Mutating a minibinder against the ribonuclease P protein component

The target is the ribonuclease P protein component from Actinomycetota: MIGRLGTRGDFDALRRHGQRARSGPLQLQFLASVSTPRSTRVGYAIGRSVGNAVIRNRTRRRLRSIMTDLSSSESLLPCGDYLIRVQPAASQATFTELKDWTQTMLSDLKARS

The starting binder is: MIKVRLTKEEAEAIVDALEARTGDPNAYFSEDDDRFYFMLPDGSVFVEYDGENDTAYLYYDEDAQ

Structure prediction before any mutation:
């Protein structure tokens, strides 16, 4: 089960210490879980420049679906904190494009680990 | 770090003003319809809203301002 980021400290830790990847209009910050039990939490940074609330909510739901599917395996989605940052162009992307960009970023993070 | 209680409307107004001044779309994020957060790139200002409890807070670093 994927949790959600919830505290200022969580966001600050990602900002200071997270690994970064980028593909298309998406950016990803990741900080591996060091606590036990290991957990995965995801946040979605979708600013107002992306669109109105309907557009932002749709974009978030599509990205959440992608991350939830990947969370079925720690080899696909390592345990830790993730923040997905979204540029405006992502709101016009297809679901397949969002999925491909997300998988590319995760592959890049794994190649560097 | 100073923590100030806000209304939802105040939190929205502060985020709007800061986002407009920074021009950085990555500073604002929303977890869902009932929650949003904003952090300046250097971490000196943080705004949060929790719709479950209808609470909002502004955090700022008094030494950075």
């Amino acid at each position: 089960m994927i949790g959600r980021l919830g505290t200022r400290g969580d966001f600050d830790a990602l900002r200071r210490h997270g690994q970064r990847a980028r593909s298309g209009p998406l950016q990803l910050q990741f900080l591996a879980s060091v606590s036990t039990p290991r957990s995965t939490r995801v946040g979605y940074a979708i600013g107002r420049s992306v669109g109105n609330a309907v557009i932002r909510n749709r974009t978030r739901r599509r990205l959440r679906s992608i991350m939830t599917d990947l969370s079925s395996s720690e080899s696909l989605l390592p345990c830790g904190d993730y923040l997905i940052r979204v540029q405006p162009a992502a709101s016009q992307a297809t679901f397949t494009e969002l999925k491909d960009w997300t998988q590319t970023m995760l592959s890049d993070l794994k190649a560097r680990s | 770090m100073i923590k100030v209680r806000l209304t939802k409307e105040e939190a929205e107004a502060i985020v709007d003003a800061l986002e407009a001044r920074t021009g950085d779309p990555n500073a604002y994020f929303s977890e869902d319809d009932d929650r949003f957060y904003f952090m300046l790139p250097d971490g000196s200002v943080f705004v949060e809203y929790d719709g479950e409890n209808d609470t909002a807070y502004l955090y700022y670093d008094e030494d950075a301002q």

Every structure and binding outcome here comes from prediction, and none has been measured.

1. The first candidate is D16E+D33E+R35K, conservative mutations in the binder's first helix, a loop and strand 3. The starting binder has no reliable docking position, so the old residues have no assignable partners. Predicted affinity is about the same, and the parent sequence stays. With every charge preserved, the binder still fails to settle.

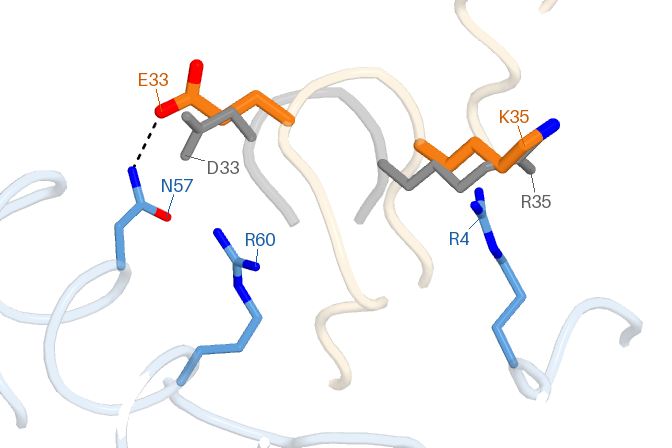
D33E and R35K near target Arg4, Asn57 and Arg60, with old side chains in gray, new ones in orange and target residues in blue. The close-ups each come from a single predicted structure, whose polar contacts are dashed; the description keeps to bonds found in a majority of the models.

2. D32E lengthens an acidic loop residue, again with no known partner. The mutation is predicted to be harmless but no help, and is not kept. The placement remains uncertain.

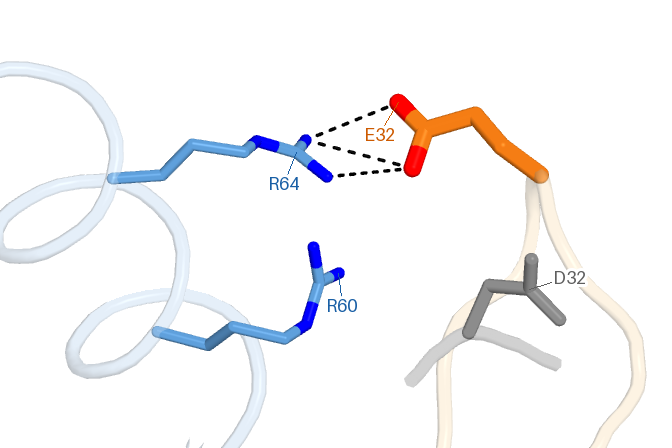
D32E near target Arg60 and Arg64, with the old binder laid onto the new pose.

3. E19K reverses a charge on helix 1, where Glu19 has no defined contact yet. Computed binding goes down, and the parent sequence stands. Neither version docks convincingly, so contacts cannot explain this, though added positive charge plausibly suits such an arginine-rich target poorly.

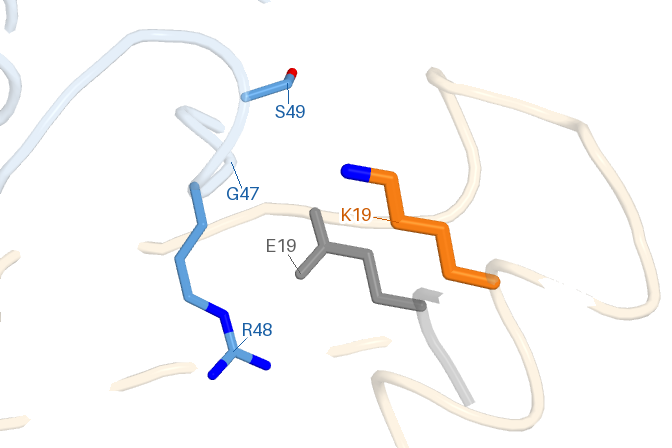
E19K beside target Gly47, Arg48 and Ser49.

4. P25R+Y59W replaces a loop proline and a strand 5 tyrosine in the still unplaced binder. Predicted affinity increases, and this becomes the parent sequence. A credible complex appears, with binder Arg25 resting on target Ser49 and hydrogen bonding through its backbone to target Arg85, and binder Trp59 lying against target Arg8. Removing proline may free the loop, while an indole offers arginine a broad face, but the two effects cannot be separated.

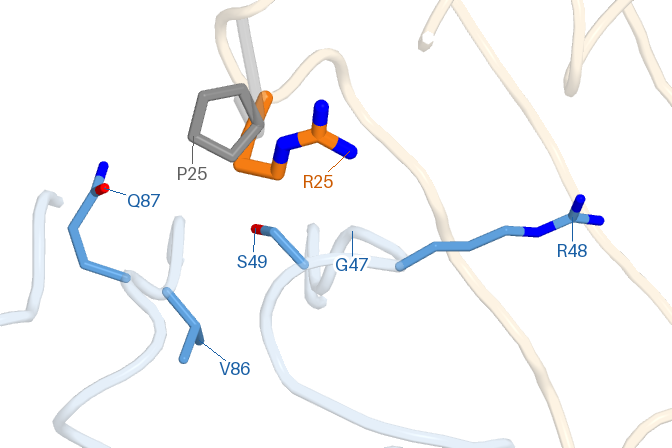
P25R with target Gly47, Arg48, Ser49, Val86 and Gln87.

5. Next is M1V+N26L+S30D. Binder Met1 packs against target Arg8, while Asn26 in a loop and Ser30 on strand 2 only graze target Arg85 and Arg60, respectively. The candidate is predicted to bind more tightly, and all three mutations carry forward. Binder Asp30 forms salt bridges with target Arg60 and Arg64, whereas Val1 just brushes target Arg8, and Leu26 target Ala45 and Arg85. The new charge pairing is the likeliest benefit, although it is not tested alone.

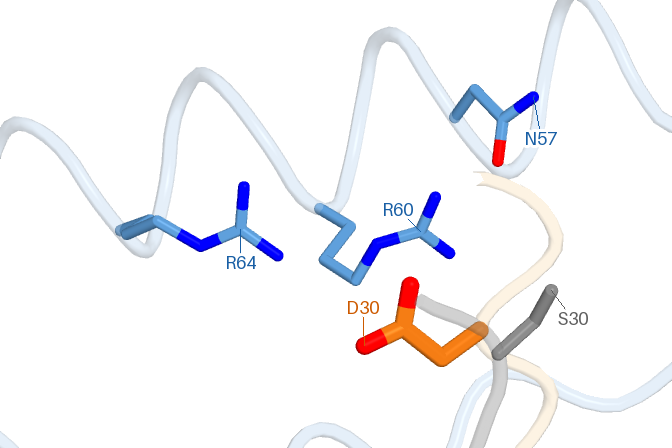
S30D with target Asn57, Arg60 and Arg64.

6. In Y28D+D33E+D42N, the mutations affect strand 2 and two loops. Binder Tyr28 lies on target Gly43 and Tyr44, Asp33 pairs with target Arg4, and Asp42 makes a backbone hydrogen bond to target Arg15. Predicted affinity decreases sharply, so the parent sequence is retained. The binder no longer docks reliably, and this candidate alone cannot tell us which mutation is responsible.

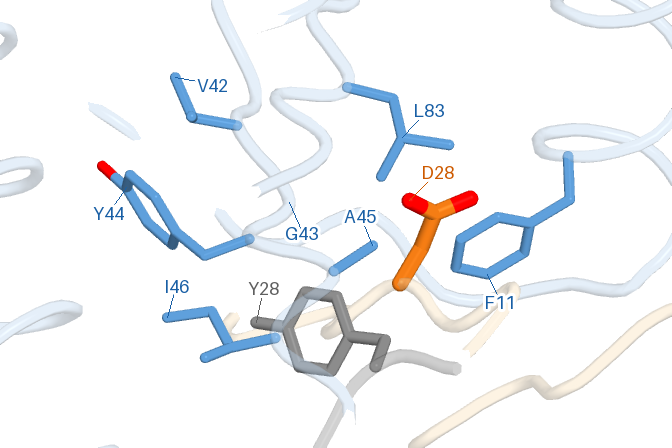
Y28D near target Gly43, Tyr44, Ala45 and Ile46, with the variant laid onto the earlier design's pose.

7. R35A+D61K changes binder Arg35, which presses against target Arg4 despite their like charges, and loop residue Asp61, which lightly touches target Arg8 and Arg16. The pair is predicted to be very harmful and is dropped. No dependable complex remains. A lysine facing those arginines may be repelled, and losing the packing of Arg35 could also matter.

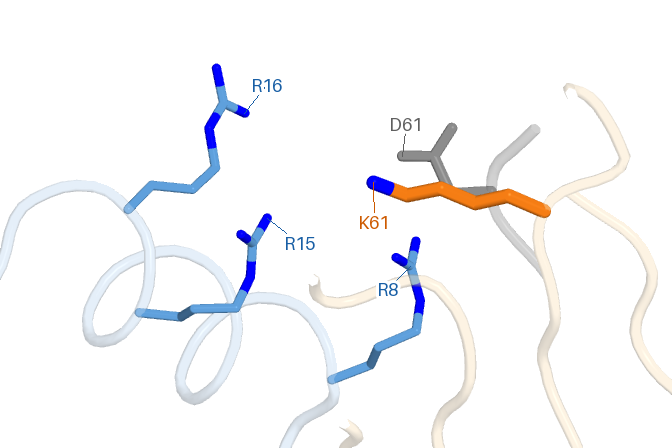
D61K with target Arg8, Arg15 and Arg16.

8. D33Y+F46L+A64H alters the binder's Asp33 salt bridge to target Arg4, the packing of strand 4 residue Phe46 on target Arg8 and Phe11, and the faint contact of Ala64 with target Arg16. It is inferior by the score and is set aside. Tyr33 rests on target Arg4, but Leu46 and His64 find no steady partner. The binder shifts, gaining contacts with target Ile46 and Gly47 while losing others with target Asp12 and Arg15. Giving up a charge pair and an aromatic contact probably outweighs the gains.

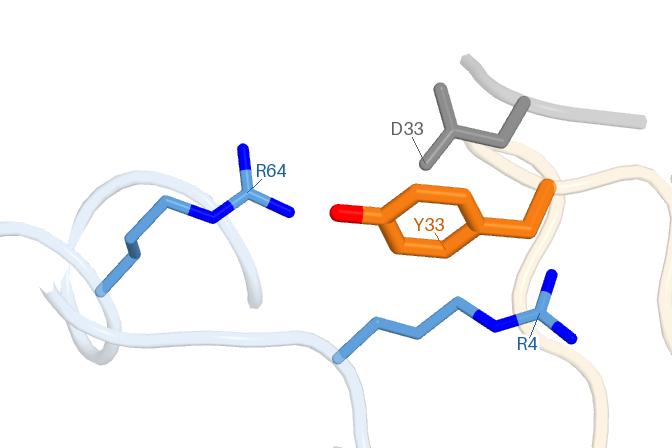
D33Y with target Arg4 and Arg64.

9. A64V enlarges the residue near the binder's C terminus that skims target Arg16. Computed binding is essentially unchanged, and the parent sequence stays. Val64 makes no lasting contact, suggesting that this position contributes little.

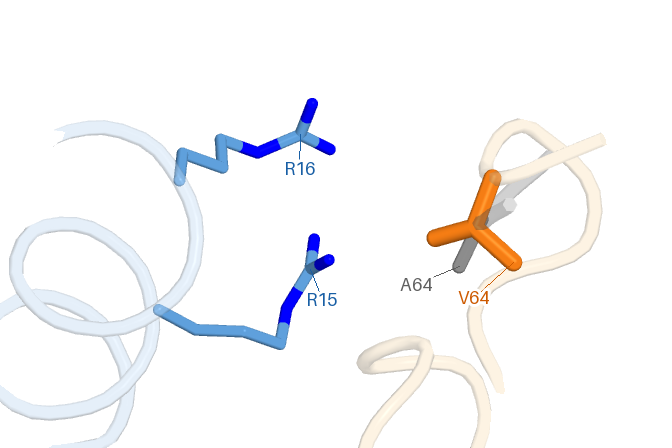
A64V near target Arg15 and Arg16.

10. Y28D now comes alone, replacing the binder ring that lies on target Gly43 and Tyr44. Predicted affinity increases greatly, giving a new parent sequence. Asp28 sits against target Tyr44 and Ala45, hydrogen bonds to the backbone of target Ile46 and forms a salt bridge with target Arg60. Binder Phe29 gains a backbone-to-backbone hydrogen bond with target Ile46 and a backbone bond to target Arg56, and binder Tyr37 bonds to the target's Tyr44 backbone, although binder Met39 leaves target Asp12. The small carboxylate seems to let strand 2 close onto the edge of the target's sheet while satisfying an arginine. The loss in candidate 6 therefore points to D33E, D42N or their combination with Y28D.

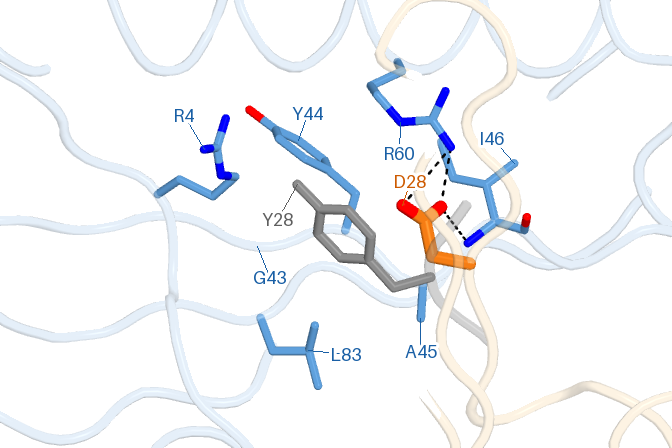
Y28D with target Tyr44, Ala45, Ile46 and Arg60.

11. R25I+F29E+Y37W comes next. Binder Arg25 now only brushes target Ala45 and Arg85. Phe29 covers target Gly47 and Arg48, with backbone bonds to target Ile46, Arg56 and Arg60, while Tyr37 on strand 3 meets target Phe11 and the Tyr44 backbone. The candidate is predicted to bind much more weakly and is discarded. Ile25 has no stable partner, Trp37 still meets target Phe11, and Glu29 keeps only the bond to target Arg60. Binder Asp28 loses target Ala45 and Ile46, and binder Glu31 loses its salt bridge to target Arg56. The phenyl ring may have been holding strand 2 in place, though it is not the only change.

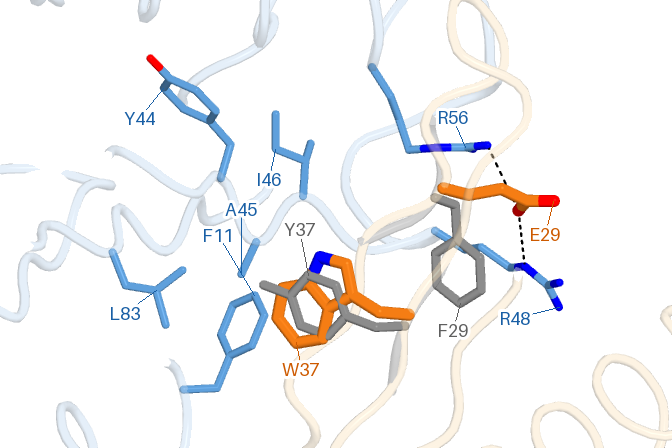
F29E and Y37W with target Phe11, Tyr44, Ile46, Arg48 and Arg56.

12. F29H+E31K changes the same phenylalanine together with binder Glu31, a loop residue that rests on target Ala53 and pairs with target Arg56. Computed binding goes down steeply, and neither mutation is kept. Both new residues merely graze target Asn57, with His29 also near target Arg60. Binder Asp28 again lets go of target Ala45 and Ile46, and a salt bridge gained between binder Asp30 and target Arg64 does not compensate. A more polar ring and a reversed charge could each loosen the strand.

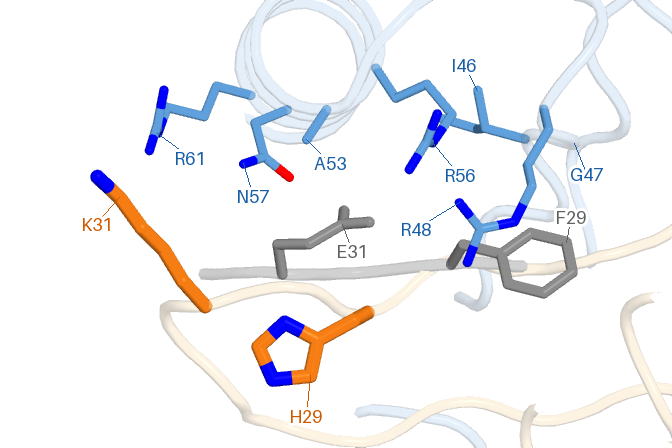
F29H and E31K with target Ile46, Gly47, Arg48, Arg56 and Asn57.

13. D24S+E31V removes two binder loop acids: Asp24, which has no steady partner, and Glu31, the partner of target Arg56. The result is far inferior by the score, and the parent sequence holds. Ser24 scarcely reaches target Arg85, and Val31 scarcely reaches target Arg60. Contacts rearrange, and binder Ala27 loses its backbone pairing with target Ile46. Both replacements of Glu31 accompany disrupted strand contacts, suggesting that its salt bridge is an anchor, though neither is isolated.

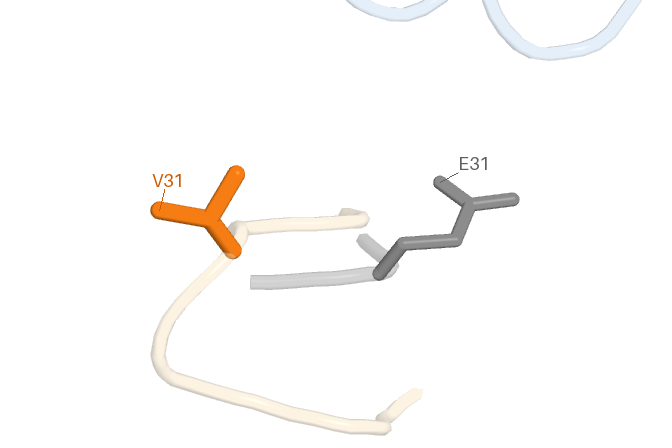
E31V with the old binder laid onto the new pose and no target residue close enough to draw.

14. E19D+D24S repeats the serine mutation and shortens binder Glu19, which now forms a salt bridge with target Arg48. Predicted affinity decreases a great deal, and the pair is rejected. The model cannot place the binder with confidence. Aspartate may fall short of the arginine, but D24S is shared with the previous candidate, so Asp24 may matter more than its contacts imply.

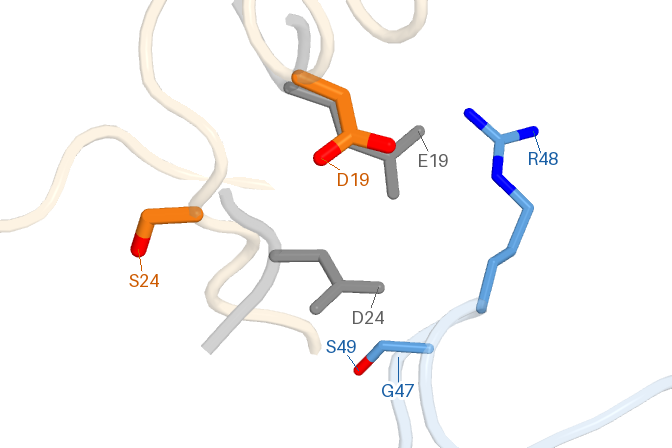
D24S and E19D near target Gly47, Arg48 and Ser49, with the variant laid onto the earlier design's pose.

15. Y37W+Y57S replaces binder Tyr37, which contacts target Phe11 and the Tyr44 backbone, and Tyr57 on strand 5, which has no regular target contact. The pair is predicted to be helpful and enters the parent sequence. Trp37 gives up the hydrogen bond but spreads across target Phe11, Ala45 and Leu83, while Ser57 stays clear of the interface. Fuller coverage of this hydrophobic patch is the probable reason, although an indirect effect of Ser57 is possible. Tryptophan here is thus unlikely to explain candidate 11 by itself.

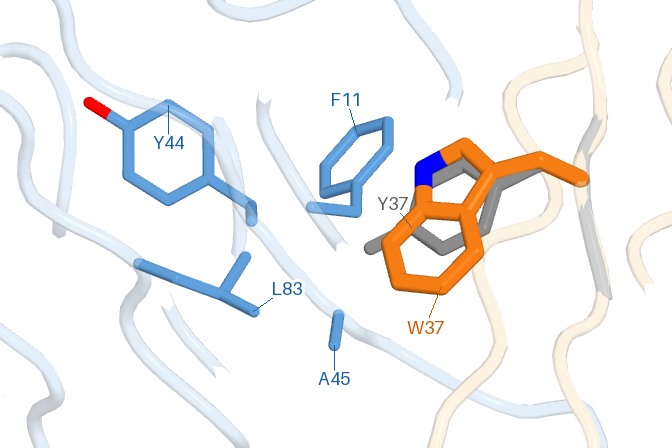
Y37W with target Phe11, Tyr44, Ala45 and Leu83.

16. D28A+M39R+D42E changes binder Asp28, with its bonds to target Ile46 and Arg60, Met39 on strand 3, which lies against target Phe11 and Arg15, and Asp42, whose backbone bonds to target Arg15. Computed binding goes down heavily, and the parent sequence is unchanged. No trustworthy complex forms. Alanine cannot make the carboxylate's bonds, and binder Arg39 would face target Arg15, but the blame cannot be apportioned.

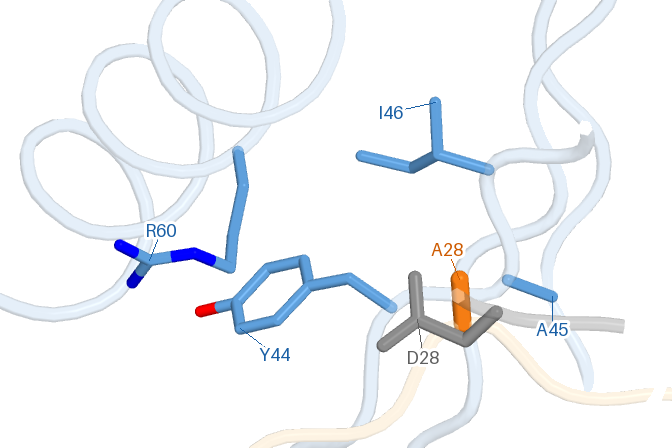
D28A with target Tyr44, Ala45, Ile46 and Arg60.

The best design is candidate 15, carrying M1V+P25R+N26L+Y28D+S30D+Y37W+Y57S+Y59W. It has a confidently modelled interface and is predicted to bind far more tightly than the start: VIKVRLTKEEAEAIVDALEARTGDRLADFDEDDDRFWFMLPDGSVFVEYDGENDTASLWYDEDAQ

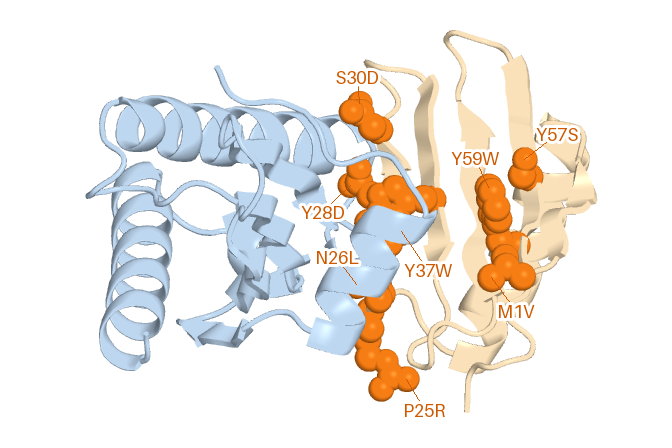
The whole final complex, with the target in pale blue, the binder in pale orange and side chains that differ from the start as orange spheres.

The predictions favor a binder that lays a strand along the target's sheet and meets the surrounding arginines with acids. Binder Ala27 and Phe29 pair with the backbone of target Ile46, and aspartate at binder position 28, the only improvement isolated by a single mutation, engages both that backbone and target Arg60. Binder Asp30, Glu31 and Asp32 continue the acidic run against target Arg60, Arg56 and Arg61, respectively. Binder Asp16 and Glu19 pair with target Arg48, Asp61 pairs with target Arg16, and in the final model Asp24 hydrogen bonds to target Arg48 and Ser49.

The models also favor large nonpolar side chains: binder Phe29 over target Gly47 and Arg48, Trp37 on target Phe11, Ala45 and Leu83, Met39 and Phe46 against target Phe11, and Trp59 on target Arg8. They argue against lysine at binder position 19 and, on evidence from combined mutations, against positive charge at 31, 39 or 61, polar replacements for Phe29, and changes to Asp24 or Asp42.